# Mutating a minibinder against a Blautia C40 family peptidase

The target is a C40 family peptidase from Blautia.

Target sequence: MDCSGFTQQIFGHFGYSLPRTSDAQAGSGVGISYSESRAGDIIVYPGHVAILTGDGGIVHASNSAPYPKGGIKYTANALYRNYIAIRRIVQ

Starting binder: PSREERAAVIVDLAEVMALAGGRNPSRARAYEAFQRRLSRIDPRNDLEEFAAVVREFKRLAERDAED

Folding the sequences together gives this model.
């Protein structure tokens, strides 16, 4: 499961239809500044997307390697790379 | 349910998936059962029931991760 497929699956349970690619997800929902971001917002990086946990971290499907190297993981710092957008899907 | 309540359950679900999916293939059957239980609950209508199932599996997944 890749990064944008992971967000599709999670938000899909709640009836939110996100587009297939991370770049397209950068235009979904409502644009939010980092300082206004909250748990459950998505953060989009070049070629990648994650879910903000609200504690400064993210959960995301990381890298393309097969399990166990690839997979879904928590990263403690959402700003570990430059982001291009933060979007609020849950309204 | 409020936006905040829905967002909190979304984050809990994501965290359970990180705990279950990243480290322990011997838990694959339990994870599949968890996914099946969730698929029978619509959180738009039954957020509390959905959240309770998510919290149950979060506790299980956190227990396994402490190894």
């Amino acid at each position: 499961m890749d990064c944008s497929g992971f967000t599709q699956q999670i938000f899909g349970h709640f009836g939110y239809s996100l587009p297939r690619t991370s770049d397209a997800q950068a235009g979904s929902g409502v644009g939010i500044s980092y300082s206004e971001s909250r748990a459950g917002d998505i953060i989009v990086y070049p070629g990648h997307v994650a879910i903000l946990t609200g504690d400064g971290g993210i959960v995301h499907a990381s890298n393309s390697a097969p399990y166990p190297k690839g997979g879904i993981k928590y990263t403690a710092n959402a700003l570990y790379r430059n982001y291009i957008a933060i979007r609020r899907i849950v309204q | 349910p409020s936006r905040e309540e829905r967002a909190a359950v979304i984050v809990d679900l994501a965290e359970v998936m990180a705990l279950a999916g990243g480290r322990n293939p011997s838990r694959a059957r339990a994870y599949e059962a968890f996914q099946r239980r969730l698929s029978r609950i619509d959180p738009r209508n039954d957020l509390e029931e959905f959240a309770a199932v998510v919290r149950e599996f979060k506790r299980l997944a956190e227990r396994d991760a402490e190894d």

All structures and outcomes here are computational predictions, evaluated at the binding interface, and none is measured.

## Trial 1: G22->K

G22->K leaves predicted affinity essentially unchanged. The binder's loop glycine only grazes target P68 and I72, and lysine finds no lasting partner. The starting binder remains the working design.

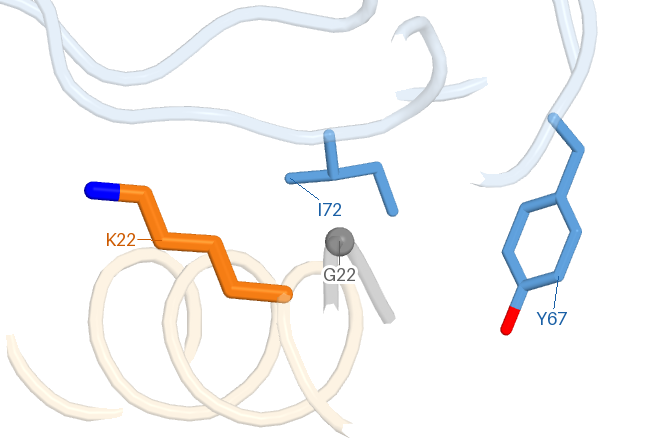
G22->K near target Y67 and I72, with the old side chain gray, the new one orange and target residues blue. Throughout, dashed lines are the polar contacts of just the one model drawn; the text counts only contacts that most of the models share.

## Trial 2: L38->N

L38->N is predicted to impair binding severely. Binder L38, in helix 2, has no stable target contact, yet the variant cannot be placed reliably. Polar asparagine may undermine the binder's own hydrophobic packing.

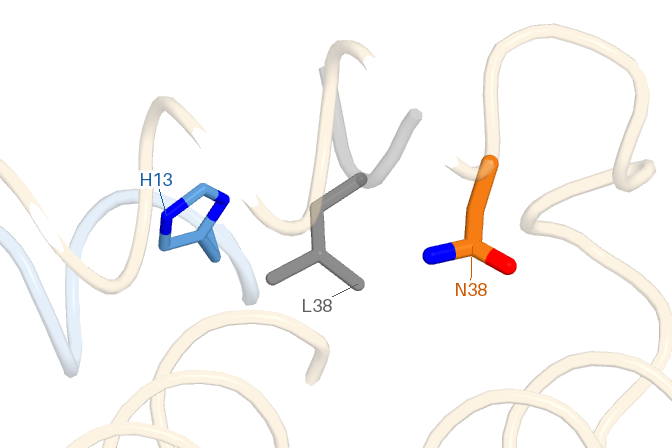
L38->N near target H13, overlaid on the earlier design's pose.

## Trial 3: M17->I/P43->M/R44->K

Predicted affinity is much lower with M17->I/P43->M/R44->K. In helix 1, isoleucine keeps methionine's contacts with target F6 and I72 but misses target I10. In the binder's loop, position 43 retains target F14 but loses H13, while position 44 loses both F14 and G15. The damage cannot be assigned to one mutation.

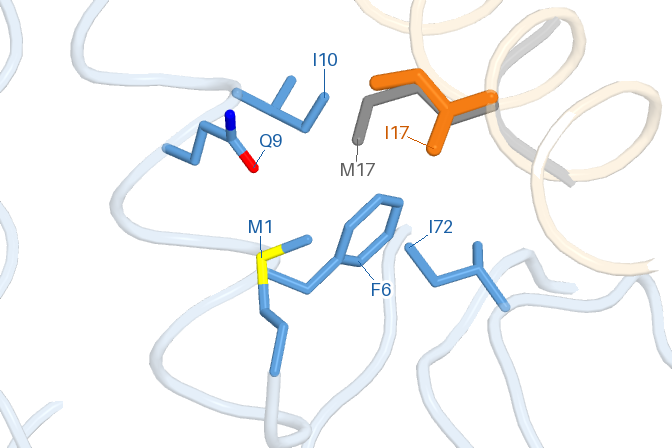
M17->I among target M1, F6, Q9, I10 and I72.

## Trial 4: A18->G/G22->P/Q35->L

The modelled interface deteriorates sharply with A18->G/G22->P/Q35->L. Binder A18 rests against target I72 and K73, whereas glycine, lacking the methyl group, only brushes I72. Positions 22 and 35 lose marginal contacts. Glycine could also loosen helix 1 and proline constrain the loop, but their effects are not separated.

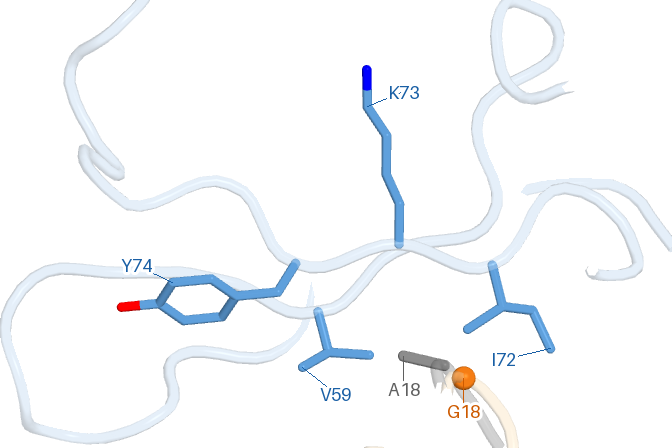
A18->G beside target V59, I72, K73 and Y74.

## Trial 5: L13->E/A18->M/D42->F

L13->E/A18->M/D42->F is expected to reduce affinity greatly, and no dependable binding arrangement emerges. Glutamate brings charge where leucine met target I10, methionine adds bulk by target I72 and K73, and phenylalanine replaces a loop aspartate that skimmed target H13. Any of these could contribute.

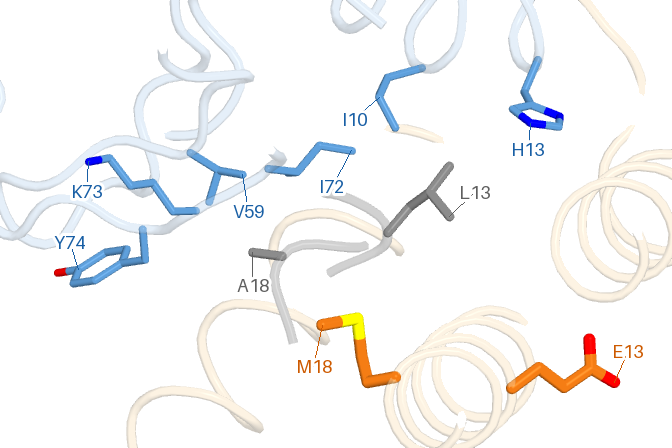
A18->M and L13->E, overlaid on the earlier pose, with target I10, H13, I72 and K73.

## Trial 6: R3->P/G21->S/L38->I

R3->P/G21->S/L38->I is predicted to improve binding. Proline preserves contact with target V90 and Q91 while removing a positive charge near target R38 and R88. Serine hydrogen-bonds to the backbone of target I72, where glycine had no regular partner, and position 38 stays hydrophobic and off the interface. Binder E4 and L47 gain contacts with target R38 and F14, respectively. Charge relief and the hydrogen bond are plausible causes, though neither is isolated. All three mutations enter the working design.

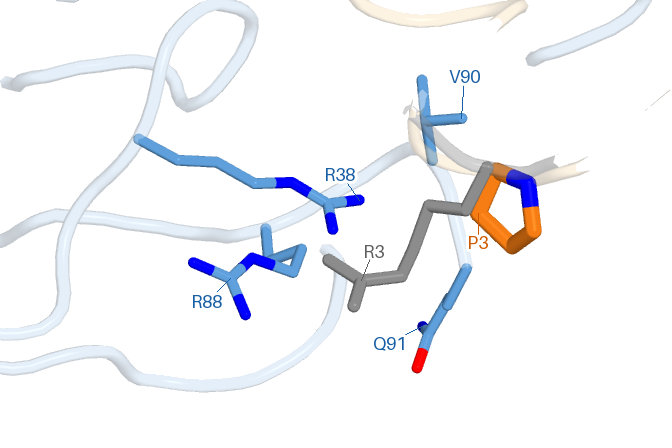
R3->P near target R38, R88, V90 and Q91.

## Trial 7: R23->D

R23->D is expected to enhance affinity. The loop arginine had no persistent target contact, but aspartate lies against target K69, where a negative charge probably suits better. Binder S21 and G22 gain hydrogen bonds to the backbone of target P68, suggesting a better-seated loop. Binder L13 also reaches target F14, although M17 loses target I10. The mutation joins the working design.

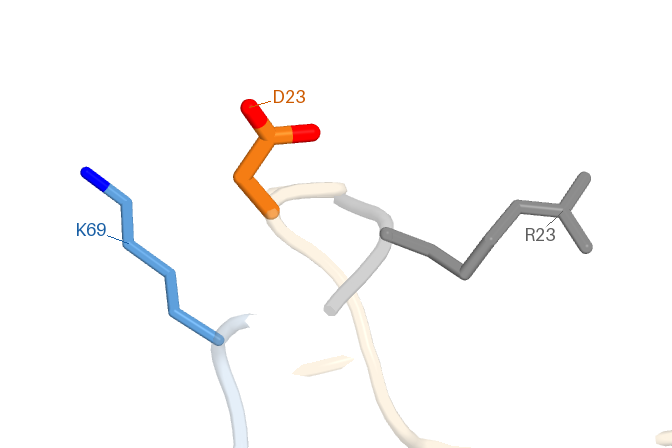
R23->D beside target K69.

## Trial 8: L13->I

Predicted affinity is lower with L13->I. In helix 1, leucine spans target I10 and F14, while isoleucine only glances off I10. Binder L47 also loses target F14. Branching closer to the backbone may fit this patch less well, so leucine stays.

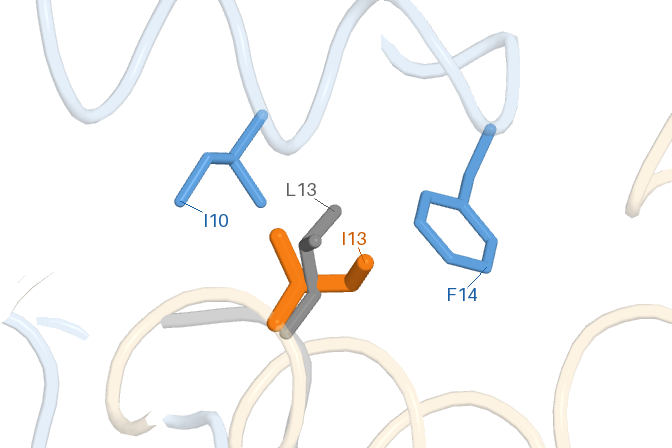
L13->I beside target I10 and F14.

## Trial 9: R6->I

R6->I makes little difference by the score and is not adopted. This helix 1 position trades a hydrogen bond to target Y16 for nonpolar contact with target V90, which binder A7 stops touching. The changes may offset one another.

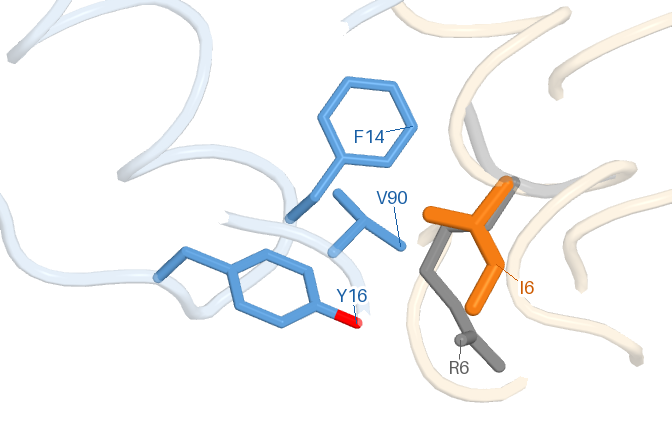
R6->I near target F14, Y16 and V90.

## Trial 10: P3->L/A14->V/E15->Q

P3->L/A14->V/E15->Q is far inferior by the score. Leucine keeps proline's partners, but position 14 shifts from target V59 to I51 and T53, and glutamine makes only faint contact with T53. Binder E4 loses its salt bridge to target R38, and binder I10 loses target I10. Bulkier valine may displace helix 1, though it is not tested alone.

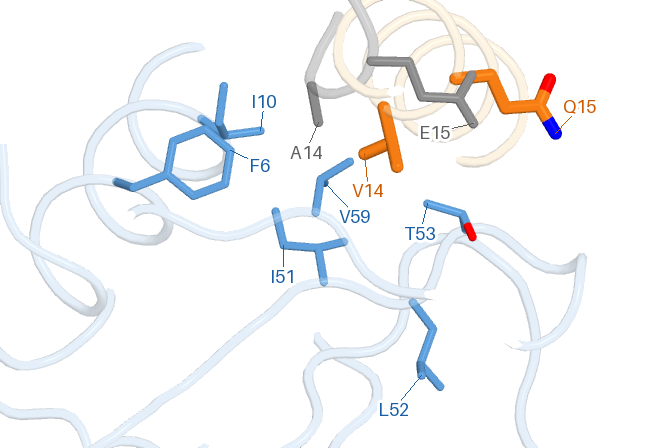
A14->V and E15->Q among target F6, I10, I51, L52, T53 and V59.

## Trial 11: E4->R/R6->I/G22->V

With E4->R/R6->I/G22->V, predicted affinity holds about level. Position 4 swaps its salt bridge to target R38 for a like-charge contact, and position 6 again exchanges target Y16 for V90. The binder's loop loses its hydrogen bonds to target P68 and its contact with K69. The contacts do not explain why these losses cost so little. The working design stands.

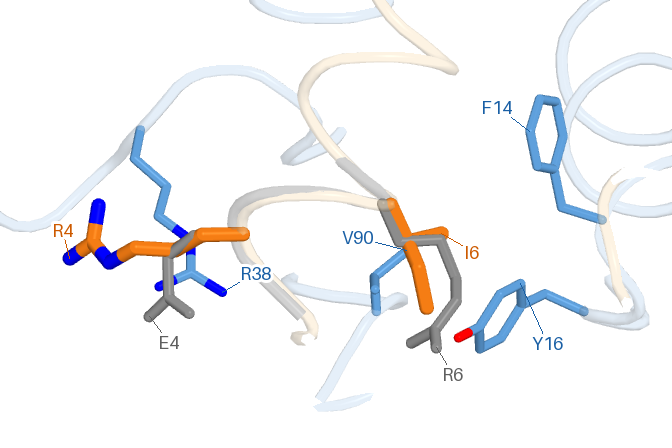
R6->I and E4->R near target F14, Y16, R38 and V90.

## Trial 12: L13->I/P43->A/D64->L

The modelled interface deteriorates with L13->I/P43->A/D64->L. Isoleucine retains target I10 and F14 this time, alanine loses target H13, and position 64 remains off the interface. Binder E4, A7 and E15 also lose contacts. L13->I is unfavorable alone and may account for the decline.

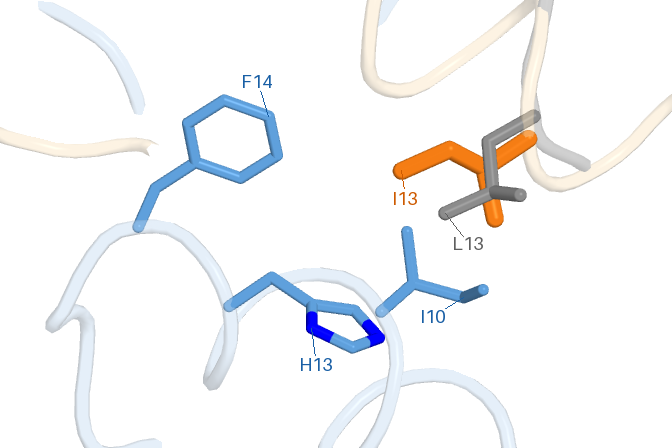
L13->I near target I10, H13 and F14.

## Trial 13: P3->R/L13->I/P43->A

P3->R/L13->I/P43->A is predicted to impair binding greatly. Positions 13 and 43 behave as in the previous trial, and arginine keeps proline's contacts with target V90 and Q91. The steeper decline suggests that arginine is unwelcome at position 3, perhaps because target R38 is nearby, although the two variants also differ at position 64.

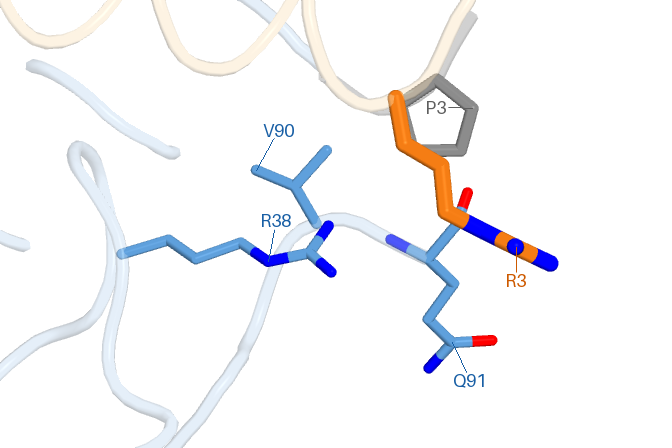
P3->R near target R38, V90 and Q91.

## Trial 14: A20->I

A20->I leaves the modelled interface about as good as before and is not kept. Alanine, at the end of helix 1, only brushes target Y67 and P68, and the larger isoleucine establishes no firm contact.

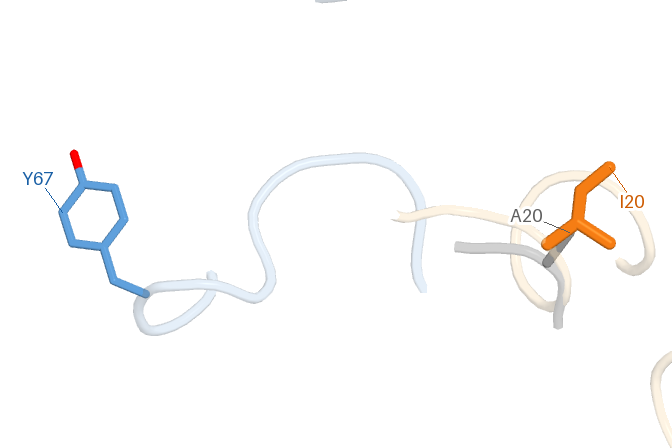
A20->I near target Y67.

## Trial 15: Y31->L

Y31->L has little effect on predicted affinity. Tyrosine in helix 2 touches target Y67 and leucine does not, so this aromatic contact appears dispensable. The working design keeps tyrosine.

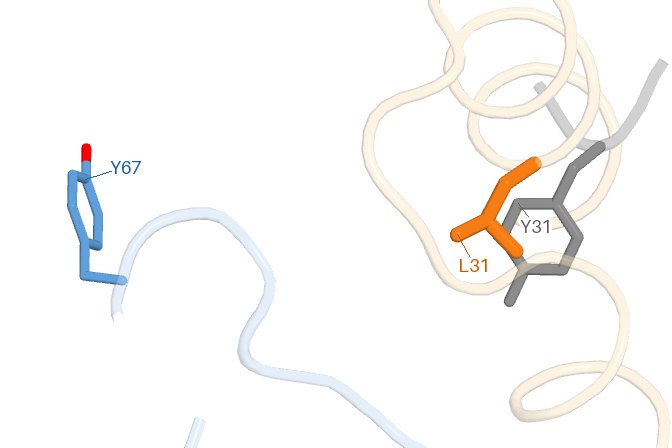
Y31->L near target Y67.

## Trial 16: I10->H

I10->H is expected to reduce affinity drastically, and the variant has no trustworthy placement. Binder I10, in helix 1, nestles among target I10, F11 and F14. A polar imidazole ring probably suits neither the shape nor the chemistry of this hydrophobic site.

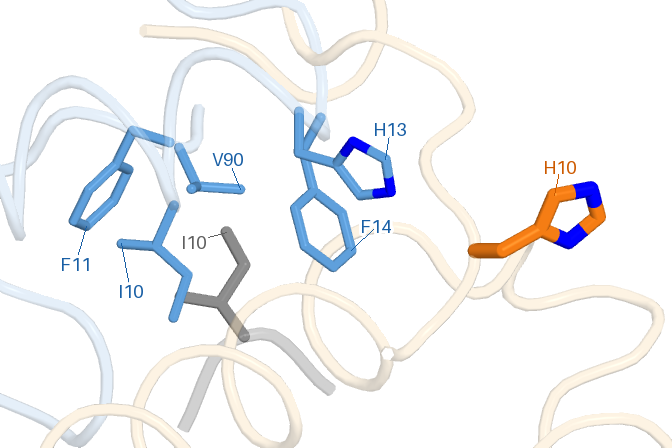
I10->H, overlaid on the earlier pose, among target I10, F11, H13, F14 and V90.

## Trial 17: A14->P

Predicted affinity is far lower with A14->P. Alanine sits against target V59, whereas proline has no stable target contact and the binder adopts a different pose. Lacking a backbone NH, proline likely disrupts the middle of helix 1.

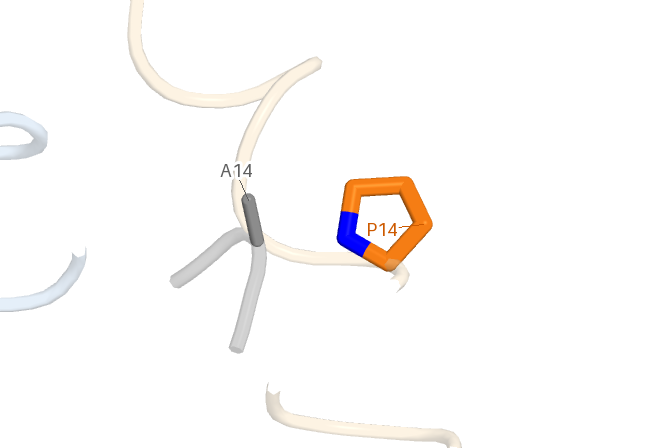
A14->P, with the old binder overlaid on the new pose.

## The final design

The best design comes from trial 7 and carries R3->P/G21->S/R23->D/L38->I. It is superior to the start by the score, and its interface is predicted with confidence.

Final binder: PSPEERAAVIVDLAEVMALASGDNPSRARAYEAFQRRISRIDPRNDLEEFAAVVREFKRLAERDAED

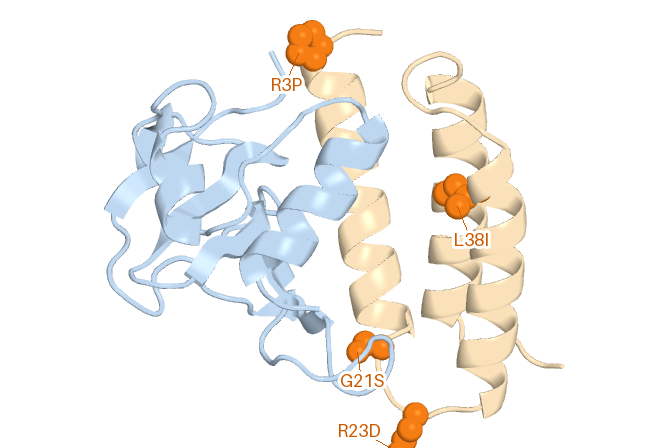
The final complex, with the target pale blue, the binder pale orange and side chains that differ from the start as orange spheres.

## What this target wants from a binder

The predictions favor an intact helix 1 with a closely fitted nonpolar face. Binder I10 and L13 cover the patch around target I10 and F14, while M17 reaches target F6, Y67 and I72. Small alanines appear to suit binder positions 14 and 18, against target V59 and I72. Binder P43, R44, L47 and F50 also surround target F14.

At the edges, the models favor aspartate at binder position 23 beside target K69. With evidence only from combined mutations, they also favor serine at 21 for bonding to the target backbone and proline over arginine at 3. Binder positions 6, 20, 22 and 31 tolerate some substitution without predicted gain.

The changes to avoid in the binder are histidine at 10, isoleucine at 13, proline at 14 and asparagine at 38, where a hydrophobic side chain seems necessary even without target contact.